# Mutating a nanobody against a TetR family protein

The target is a TetR family transcriptional regulator C-terminal domain-containing protein from Roseobacteraceae.

Target sequence: ALDRVVTLLVQDLRRAEIAFFPQLWARSLNDDAAVELMDKIHELERQVIAGLIGASRPDWPQEDCDSLALHVTAAIEGLTLFIGRNKKSHGIYAAPEQEIARVLKAVLETKCSPSQC

Starting nanobody, numbered sequentially along the chain: QVQLVESGGGVVQTGDSLMLSCTVSGHTISDSSVGWFRQTPRKQREFVAAILVDLGNTIYGNSVKGRFTVSRDNAKNMVYLRMNSLKPEDTAVYFCAVPADGSSMQLVRGESGYWGQGTQVTVSS

In silico complex, binder last:
């Protein structure tokens, strides 16, 4: 389920002709309502991912699940610099969503949560 | 032909409870995230609550957490929103939504999908 969520997020970026988040990012520079909307959407996205992390590691403190969800979300959002909208960099990075998923799985397979190690 | 029809709206007083229903036809909700949004005339559409396909868990917008409960009946293909401790700030048109790809992310982003016509909830002071 978690791998599927990460893959879907990256696929959404590759469909970037919709262009919803880049337009919202630009609007937020000058519009408090856009800032609030963006913050709320990003918080909800982190909750989805943190929930999947917590189900995978029910022994982790919630804070560690939230922190890892932030890192995963940041990695996915950062991909907008390189993939989507037929960017030239797209062909250099054949399967970045698989690499994000692979790293996430490696972290989830550790014996202790990040704050406990 | 996917149709979503909300019902159960009305005028209530501060502190009251209300239950909204959404009948979904032409689409099976058991394999999809489903949720509720609300809209006031001068604000952007606001996420209220959802049931997520991945684990069947629920999430809520911060302004309604602890007061609202989303649920569904897969056999009847219906989604519900129980609203307790209503406030004037909850006054809005409430829409149920199903994302076209069924995903949790498309739903929480409010992206393209299927929406109902909405039902008005008015909370007087």
């Amino acid at each position: 389920a978690l791998d599927r969520v990460v893959t879907l997020l990256v696929q959404d970026l590759r469909r970037a002709e919709i262009a919803f988040f880049p337009q919202l990012w630009a609007r937020s520079l000058n519009d408090d309502a856009a800032v609030e909307l963006m913050d709320k959407i990003h918080e909800l996205e982190r909750q989805v991912i943190a929930g999947l992390i917590g189900a995978s590691r029910p022994d982790w403190p919630q804070e560690d699940c939230d922190s890892l969800a932030l890192h995963v979300t940041a990695a996915i959002e950062g991909l907008t610099l390189f993939i989507g909208r037929n960017k030239k960099s797209h062909g250099i990075y054949a399967a970045p969503e698989q690499e994000i998923a692979r790293v996430l799985k490696a972290v989830l397979e550790t014996k202790c949560s990040p704050s406990q190690c | 032909q996917v149709q979503l029809v909300e019902s159960g709206g009305g005028v209530v007083q501060t502190g009251d409870s209300l239950m909204l229903s959404c009948t979904v036809s032409g689409h099976t909700i058991s394999d999809s995230s489903v949720g509720w949004f609300r809209q006031t005339p001068r604000k952007q559409r606001e996420f209220v609550a959802a049931i997520l396909v991945d684990l069947g868990n629920t999430i809520y917008g911060n302004s309604v957490k602890g007061r609202f409960t989303v649920s569904r009946d897969n056999a009847k293909n219906m989604v519900y929103l129980r609203m307790n401790s209503l406030k004037p700030e909850d006054t809005a048109v409430y829409f149920c939504a199903v994302p076209a790809d069924g995903s949790s992310m498309q739903l929480v982003r409010g992206e393209s999908g299927y929406w109902g016509q909405g039902t008005q909830v008015t909370v007087s002071s």

Nothing here is measured in a lab: every structure and every effect is a computed prediction.

## CDR2 and CDR3 against the target helices

The first variant carries the binder mutations N57->V in CDR2 and P99->R and S104->T in CDR3. N57 and P99 have no steady contact with the target, while S104 rests on target V48. All told, the variant is predicted to bind the target more strongly, and it becomes the best design so far.

The pose shifts: V57 meets target G51, T104 stays on target V48, and R99 lies near the like charge of target R15. Binder I59 settles against target Q47 and V48, and binder Y60 gains a backbone hydrogen bond to that Q47. Some contacts disappear, including the hydrogen bond from binder N62 to target E43. A better seated CDR2 may explain the gain, but no single mutation can take the credit.

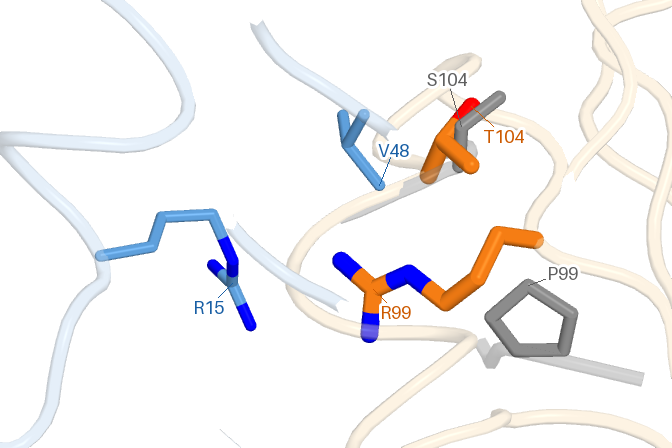
S104->T and P99->R are shown with target R15 and V48, with old side chains in gray, new ones in orange and target residues in blue. Each close-up shows one of several predicted models, with close polar atoms joined by dashes; a bond that most other predictions lack is treated as absent in the text.

Next come L52->Y, S103->D and R109->G. Binder L52 grazes target R4, L8 and L52, and S103 hydrogen bonds to target D12. R109 lies against target F21 and forms a salt bridge with target E45. Considered together, these mutations greatly worsen predicted binding and are dropped. No reliable pose emerges, though an aspartate at 103 would plausibly repel target D12.

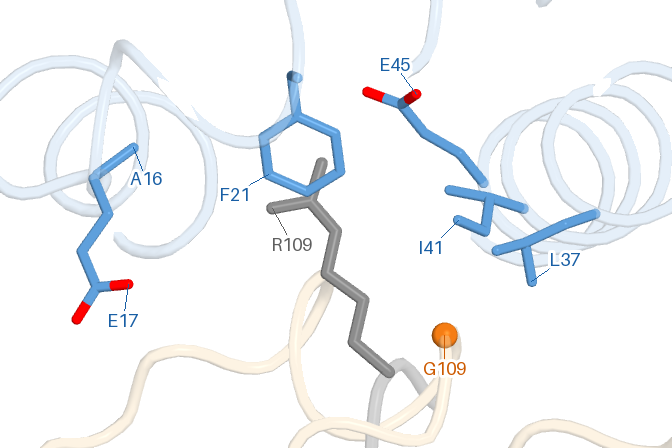
R109->G is shown with target residues including F21, I41 and E45.

D54->P, D101->F and S103->T alter three polar contacts: the salt bridge from D54 to target R4, the packing and backbone hydrogen bond of D101 with target Q11, and the bond from S103 to target D12. With these mutations, the binder is expected to grip the target far worse. Its placement is uncertain, but proline cannot keep the salt bridge, and threonine's extra methyl may crowd position 103.

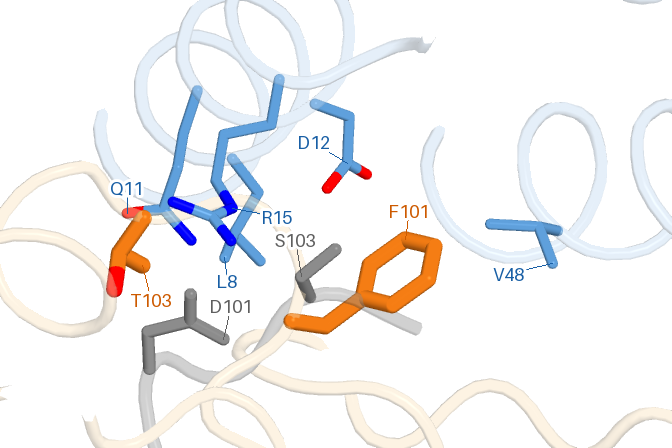
S103->T and D101->F are overlaid on the earlier design's pose, with target L8, Q11, D12 and R15.

Another variant combines T58->E, R99->I and S103->Q. T58 only brushes target Q47, R99 sits near target R15, and S103 bonds to target D12. The variant is predicted to leave the binder much less able to bind. There is no trustworthy structure to inspect. Any relief of repulsion at 99 is apparently outweighed, perhaps because glutamine is too long to reproduce serine's bond.

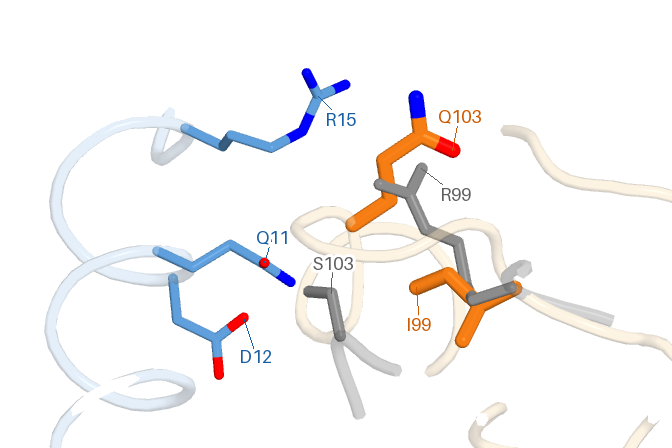
S103->Q and R99->I are overlaid on the earlier design's pose, with target Q11, D12 and R15.

## CDR3 between target D12 and V48

M105->F and V108->A change two hydrophobic residues of CDR3. M105 lies against target D12, E45, V48 and I49, and V108 against target L44 and V48. When introduced into the binder, the pair improves predicted binding, and this variant becomes the best design so far.

F105 contacts target D12, I41, L44, E45 and V48 and makes a backbone hydrogen bond to that D12, while A108 just reaches target L44. Binder Q106 gains a hydrogen bond to the backbone of target Q11. The rigid ring may fill the space between the helices better, with alanine making room, although neither mutation is tested alone. Binder R109 loses its contacts with target F21 and E45, so these seem dispensable in this arrangement.

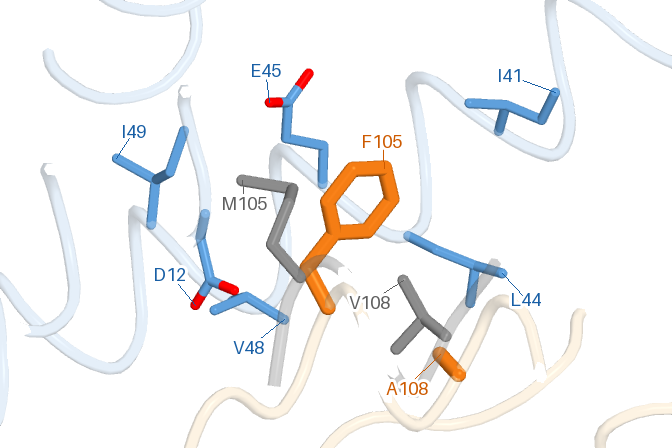
M105->F and V108->A are shown with target D12, I41, L44, E45, V48 and I49.

On this new background come D101->N, T104->S and F105->W. D101 now only skims target R4, L8 and Q11, T104 rests on target V48, and F105 spans from target D12 to the helix bearing L44. For the complex, the variant is predicted to be a strongly affinity-reducing change. The pose is unresolved. Tryptophan may be too large for the site, and serine gives up a methyl group that could help cover target V48.

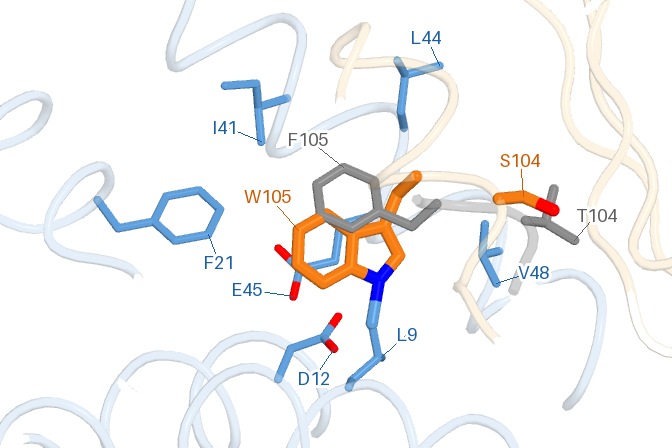
F105->W and T104->S are shown with target residues including D12, I41, L44 and V48.

D54->N, F105->L and Q106->L replace, respectively, the charged partner of target R4, the ring between the helices and the hydrogen bond partner of the target Q11 backbone. All told, this variant is computed to bind far more weakly. It cannot be placed reliably, but each mutation removes something plausibly useful: a negative charge, a broad flat surface and a polar amide.

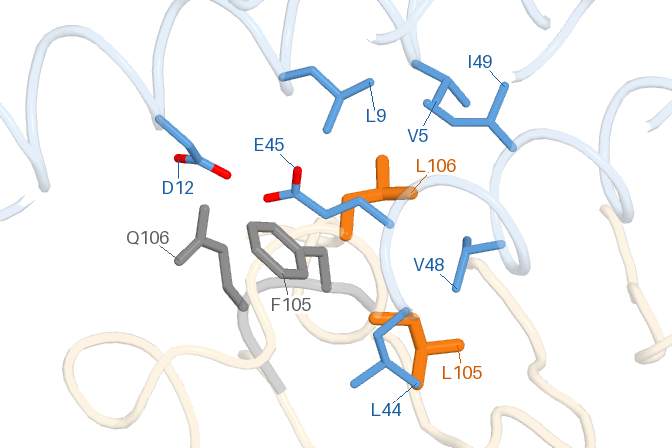
F105->L and Q106->L are shown with target residues including L9, D12, L44 and E45.

The next mutations are S32->Y in CDR1, T58->D and S103->N. S32 and T58 make glancing contact with target R4 and Q47 respectively, and S103 bonds to target D12. Taken together, they worsen modelled binding sharply and leave no dependable pose. Asparagine can donate a hydrogen bond, so if position 103 is responsible, size and geometry probably matter as well as polarity.

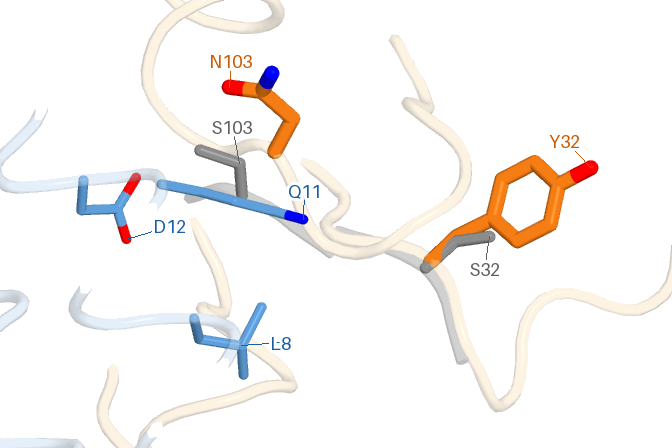
S103->N and S32->Y are overlaid on the earlier design's pose, with target L8, Q11 and D12.

S32->D, S103->K and Q106->I affect a light contact with target R4 and the hydrogen bonds to target D12 and Q11, in that order. With them, the binder is predicted to grip much worse. Aspartate near target R4 and lysine near target D12 look complementary, yet no convincing complex forms. Lysine may not fit where serine does, and isoleucine's side chain cannot hydrogen bond.

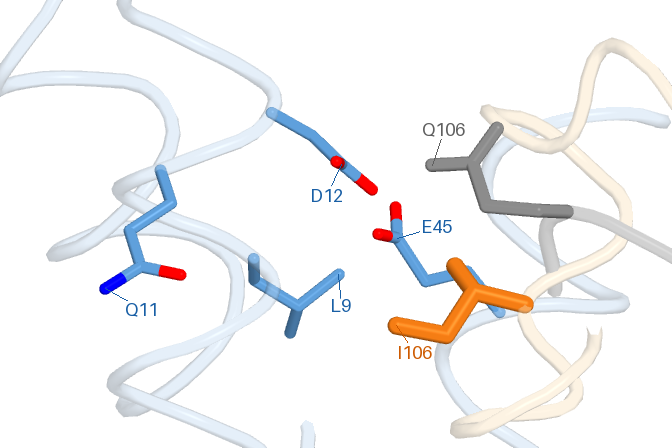
Q106->I is shown with target L9, Q11, D12 and E45.

Now take T58->S, T104->Y and F105->Y. T58 brushes target Q47, T104 covers target V48, and F105 sits among target D12, I41, L44, E45 and V48. The variant is expected to leave the binder far less able to bind. Its geometry is uncertain. A ring at 104 may be too bulky, and a hydroxyl at 105 could be costly to bury without a partner.

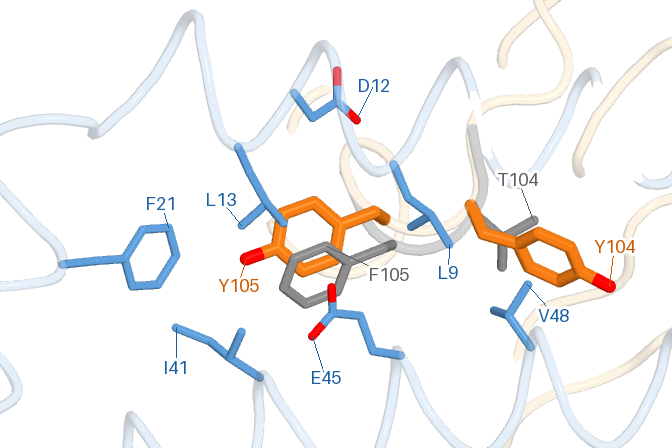
F105->Y and T104->Y are shown with target residues including D12, I41, E45 and V48.

## Contacts around target R4 and Q47

S32->N, L52->Q and D54->S all lie near target R4. S32 grazes it, binder L52 lightly touches it along with target L8 and L52, and D54 forms the salt bridge. When introduced, these mutations severely impair predicted binding.

S54 still hydrogen bonds to target R4, but N32 has no steady contact, Q52 only skims target L8, and binder L55 leaves target A55. A neutral hydrogen bond may be a poor substitute for the charge pair, though the polar residue at 52 could also contribute.

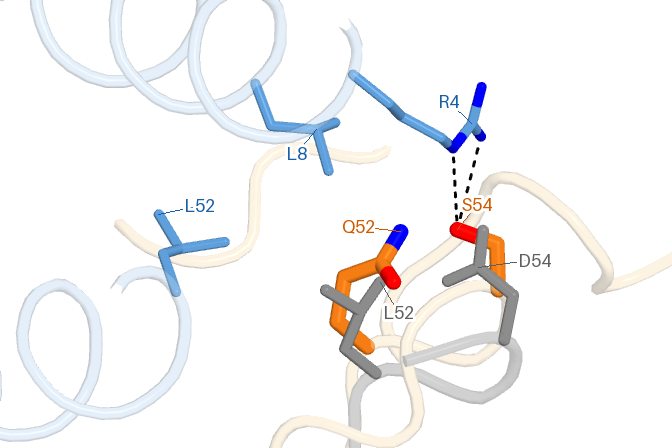
Binder L52->Q and D54->S are shown with target R4, L8 and L52.

I59->L and D101->R come next. I59 lies against target Q47 and V48, while D101 sits at the fringe of target R4, L8 and Q11. For the complex, this is computed to be a large affinity-reducing change, with no settled pose. Leucine's different branching may fit the helix less well, and arginine could be repelled by target R4.

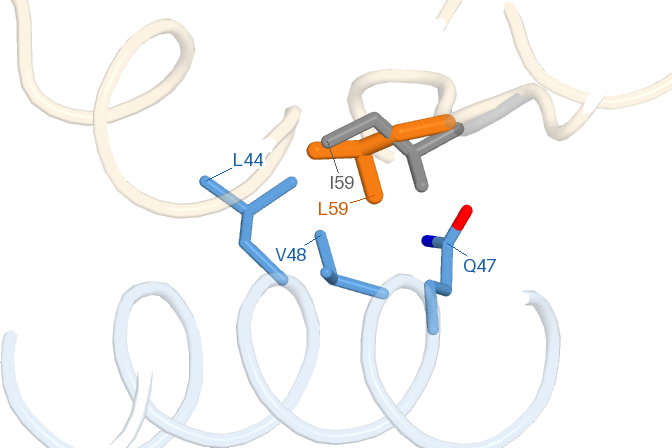
I59->L is overlaid on the earlier design's pose, with target L44, Q47 and V48.

L52->Q returns, now with T104->P. Binder L52 has only faint contacts with target R4, L8 and L52, and T104 rests on target V48. All told, the variant is predicted to bind much more weakly.

Q52 lies against target L8 and P104 keeps contact with target V48. However, binder L55 trades target A55 for R4, and binder F105 loses its backbone hydrogen bond to target D12. Proline may distort CDR3. Both variants containing Q52 lose the contact with target A55, hinting that the leucine helps position CDR2.

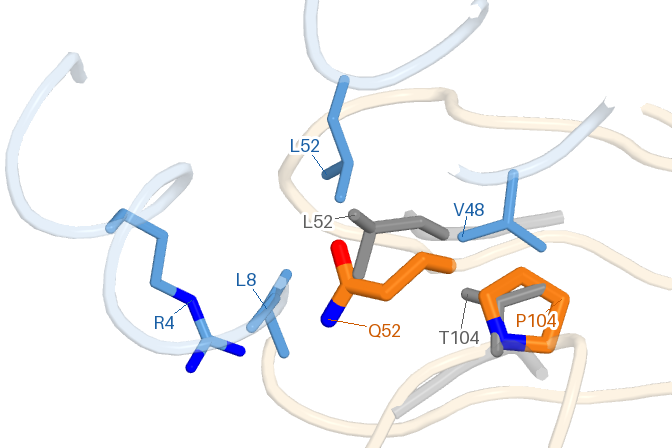
Binder L52->Q and T104->P are shown with target R4, L8, V48 and L52.

T58->P and I59->Q change neighbors, of which T58 grazes target Q47 and I59 presses against target Q47 and V48. Consider the pair, which greatly worsens predicted binding. No reliable contacts can be read. Proline may disturb the backbone leading to binder Y60, and glutamine is a less natural partner for the hydrophobic target V48.

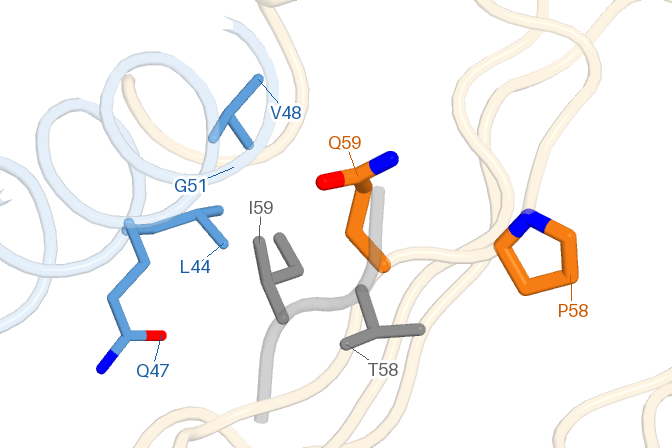
I59->Q and T58->P are shown with target L44, Q47, V48 and G51.

## The loop surfaces facing target D12 and A55

F105->H and Q106->R replace the ring reaching from target D12 to L44 and the amide bonded to the target Q11 backbone. With these mutations, the modelled binder grips far worse.

The pose shifts. H105 touches target L9 and E45 and hydrogen bonds to target D12, with which R106 also forms a salt bridge. Yet position 105 no longer covers target I41, L44 or V48, and binder L55 loses target A55. The new polar bonds apparently do not repay the lost hydrophobic packing.

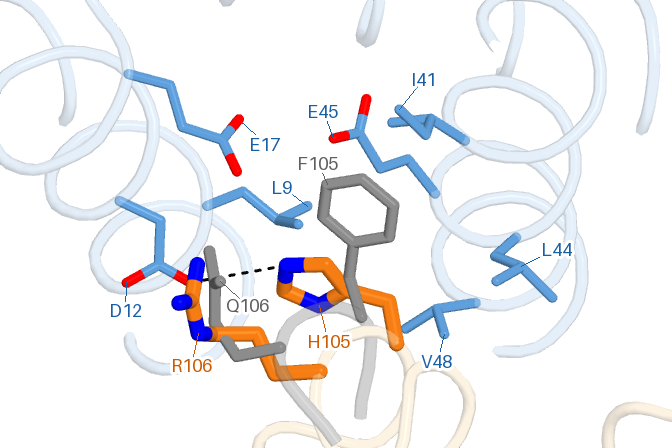
F105->H and Q106->R are shown with target residues including L9, D12, L44 and E45.

S103->Y enlarges the serine bonded to target D12, while A108->G trims the alanine that just reaches target L44. The variant is predicted to leave the binder much less able to bind, and its pose is undetermined. Tyrosine probably needs more room than position 103 offers, and glycine may loosen the loop.

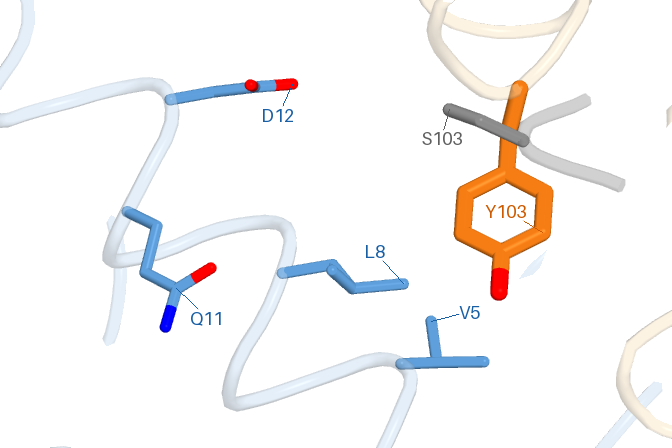
S103->Y is shown with target V5, L8, Q11 and D12.

Another variant joins L55->F, V57->A and S103->T. L55 rests on target A55, V57 on target G51 and L52, and S103 bonds to target D12. When introduced, the mutations greatly impair computed binding and yield no credible pose. Enlarging one CDR2 side chain while shrinking another may spoil the fit to the helix, but threonine at 103 could equally be responsible.

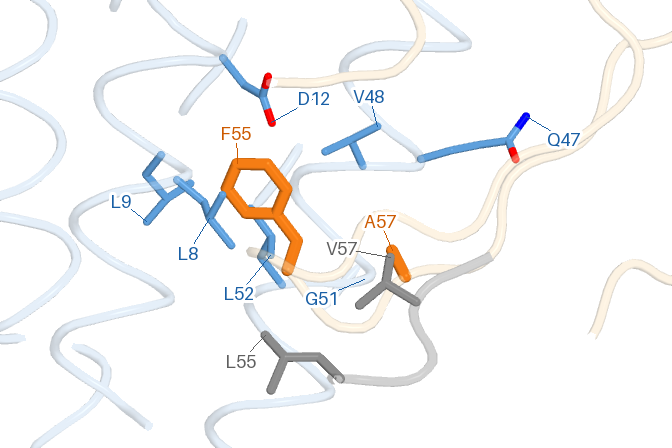
L55->F and V57->A are overlaid on the earlier design's pose, with target residues including V48, G51 and L52.

## The whole interface

The best design overall carries N57->V, P99->R, S104->T, M105->F and V108->A. It is predicted to bind far better than the starting nanobody, and its interface is modelled with confidence.

Final sequence: QVQLVESGGGVVQTGDSLMLSCTVSGHTISDSSVGWFRQTPRKQREFVAAILVDLGVTIYGNSVKGRFTVSRDNAKNMVYLRMNSLKPEDTAVYFCAVRADGSTFQLARGESGYWGQGTQVTVSS

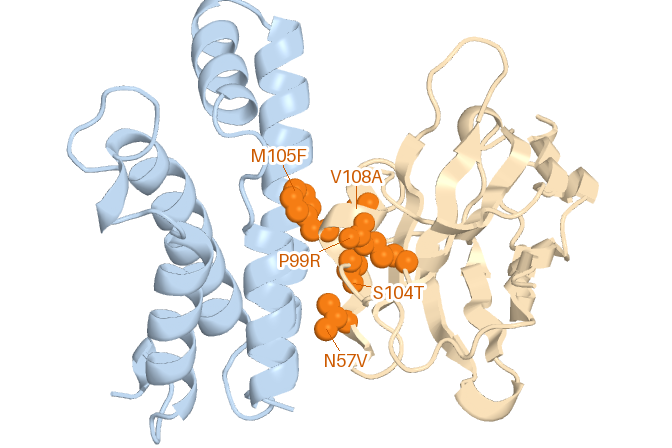
The final complex is shown with the target in pale blue, the binder in pale orange and the side chains that differ from the start as orange spheres.

The predictions favor a closely fitted hydrophobic surface along the target helix from I41 to A55. In CDR3, this means phenylalanine at 105, with threonine at 104 on target V48 and a small alanine at 108. In CDR2, it means aliphatic side chains: L55 on target A55, V57 on target G51 and L52, and I59 on target Q47 and V48. Binder framework residue F47 adds contact with target L44.

Around that surface, they favor specific polar partners: an acidic D54 for target R4, a small hydroxyl-bearing S103 for target D12, and the amide of Q106 for the target Q11 backbone. Binder D31 and Y60 add backbone hydrogen bonds to target R4 and Q47 respectively, and binder K65 forms a salt bridge with target E43.

The predictions disfavor variants with larger residues at binder position 103, neutral residues at 54, or tryptophan, tyrosine, leucine or histidine at 105. The same holds for proline at 54, 58 or 104, and for trading hydrophobic packing for extra polar bonds. Because every variant changes several residues at once, these preferences are inferred from combinations, and the contribution of each position remains uncertain.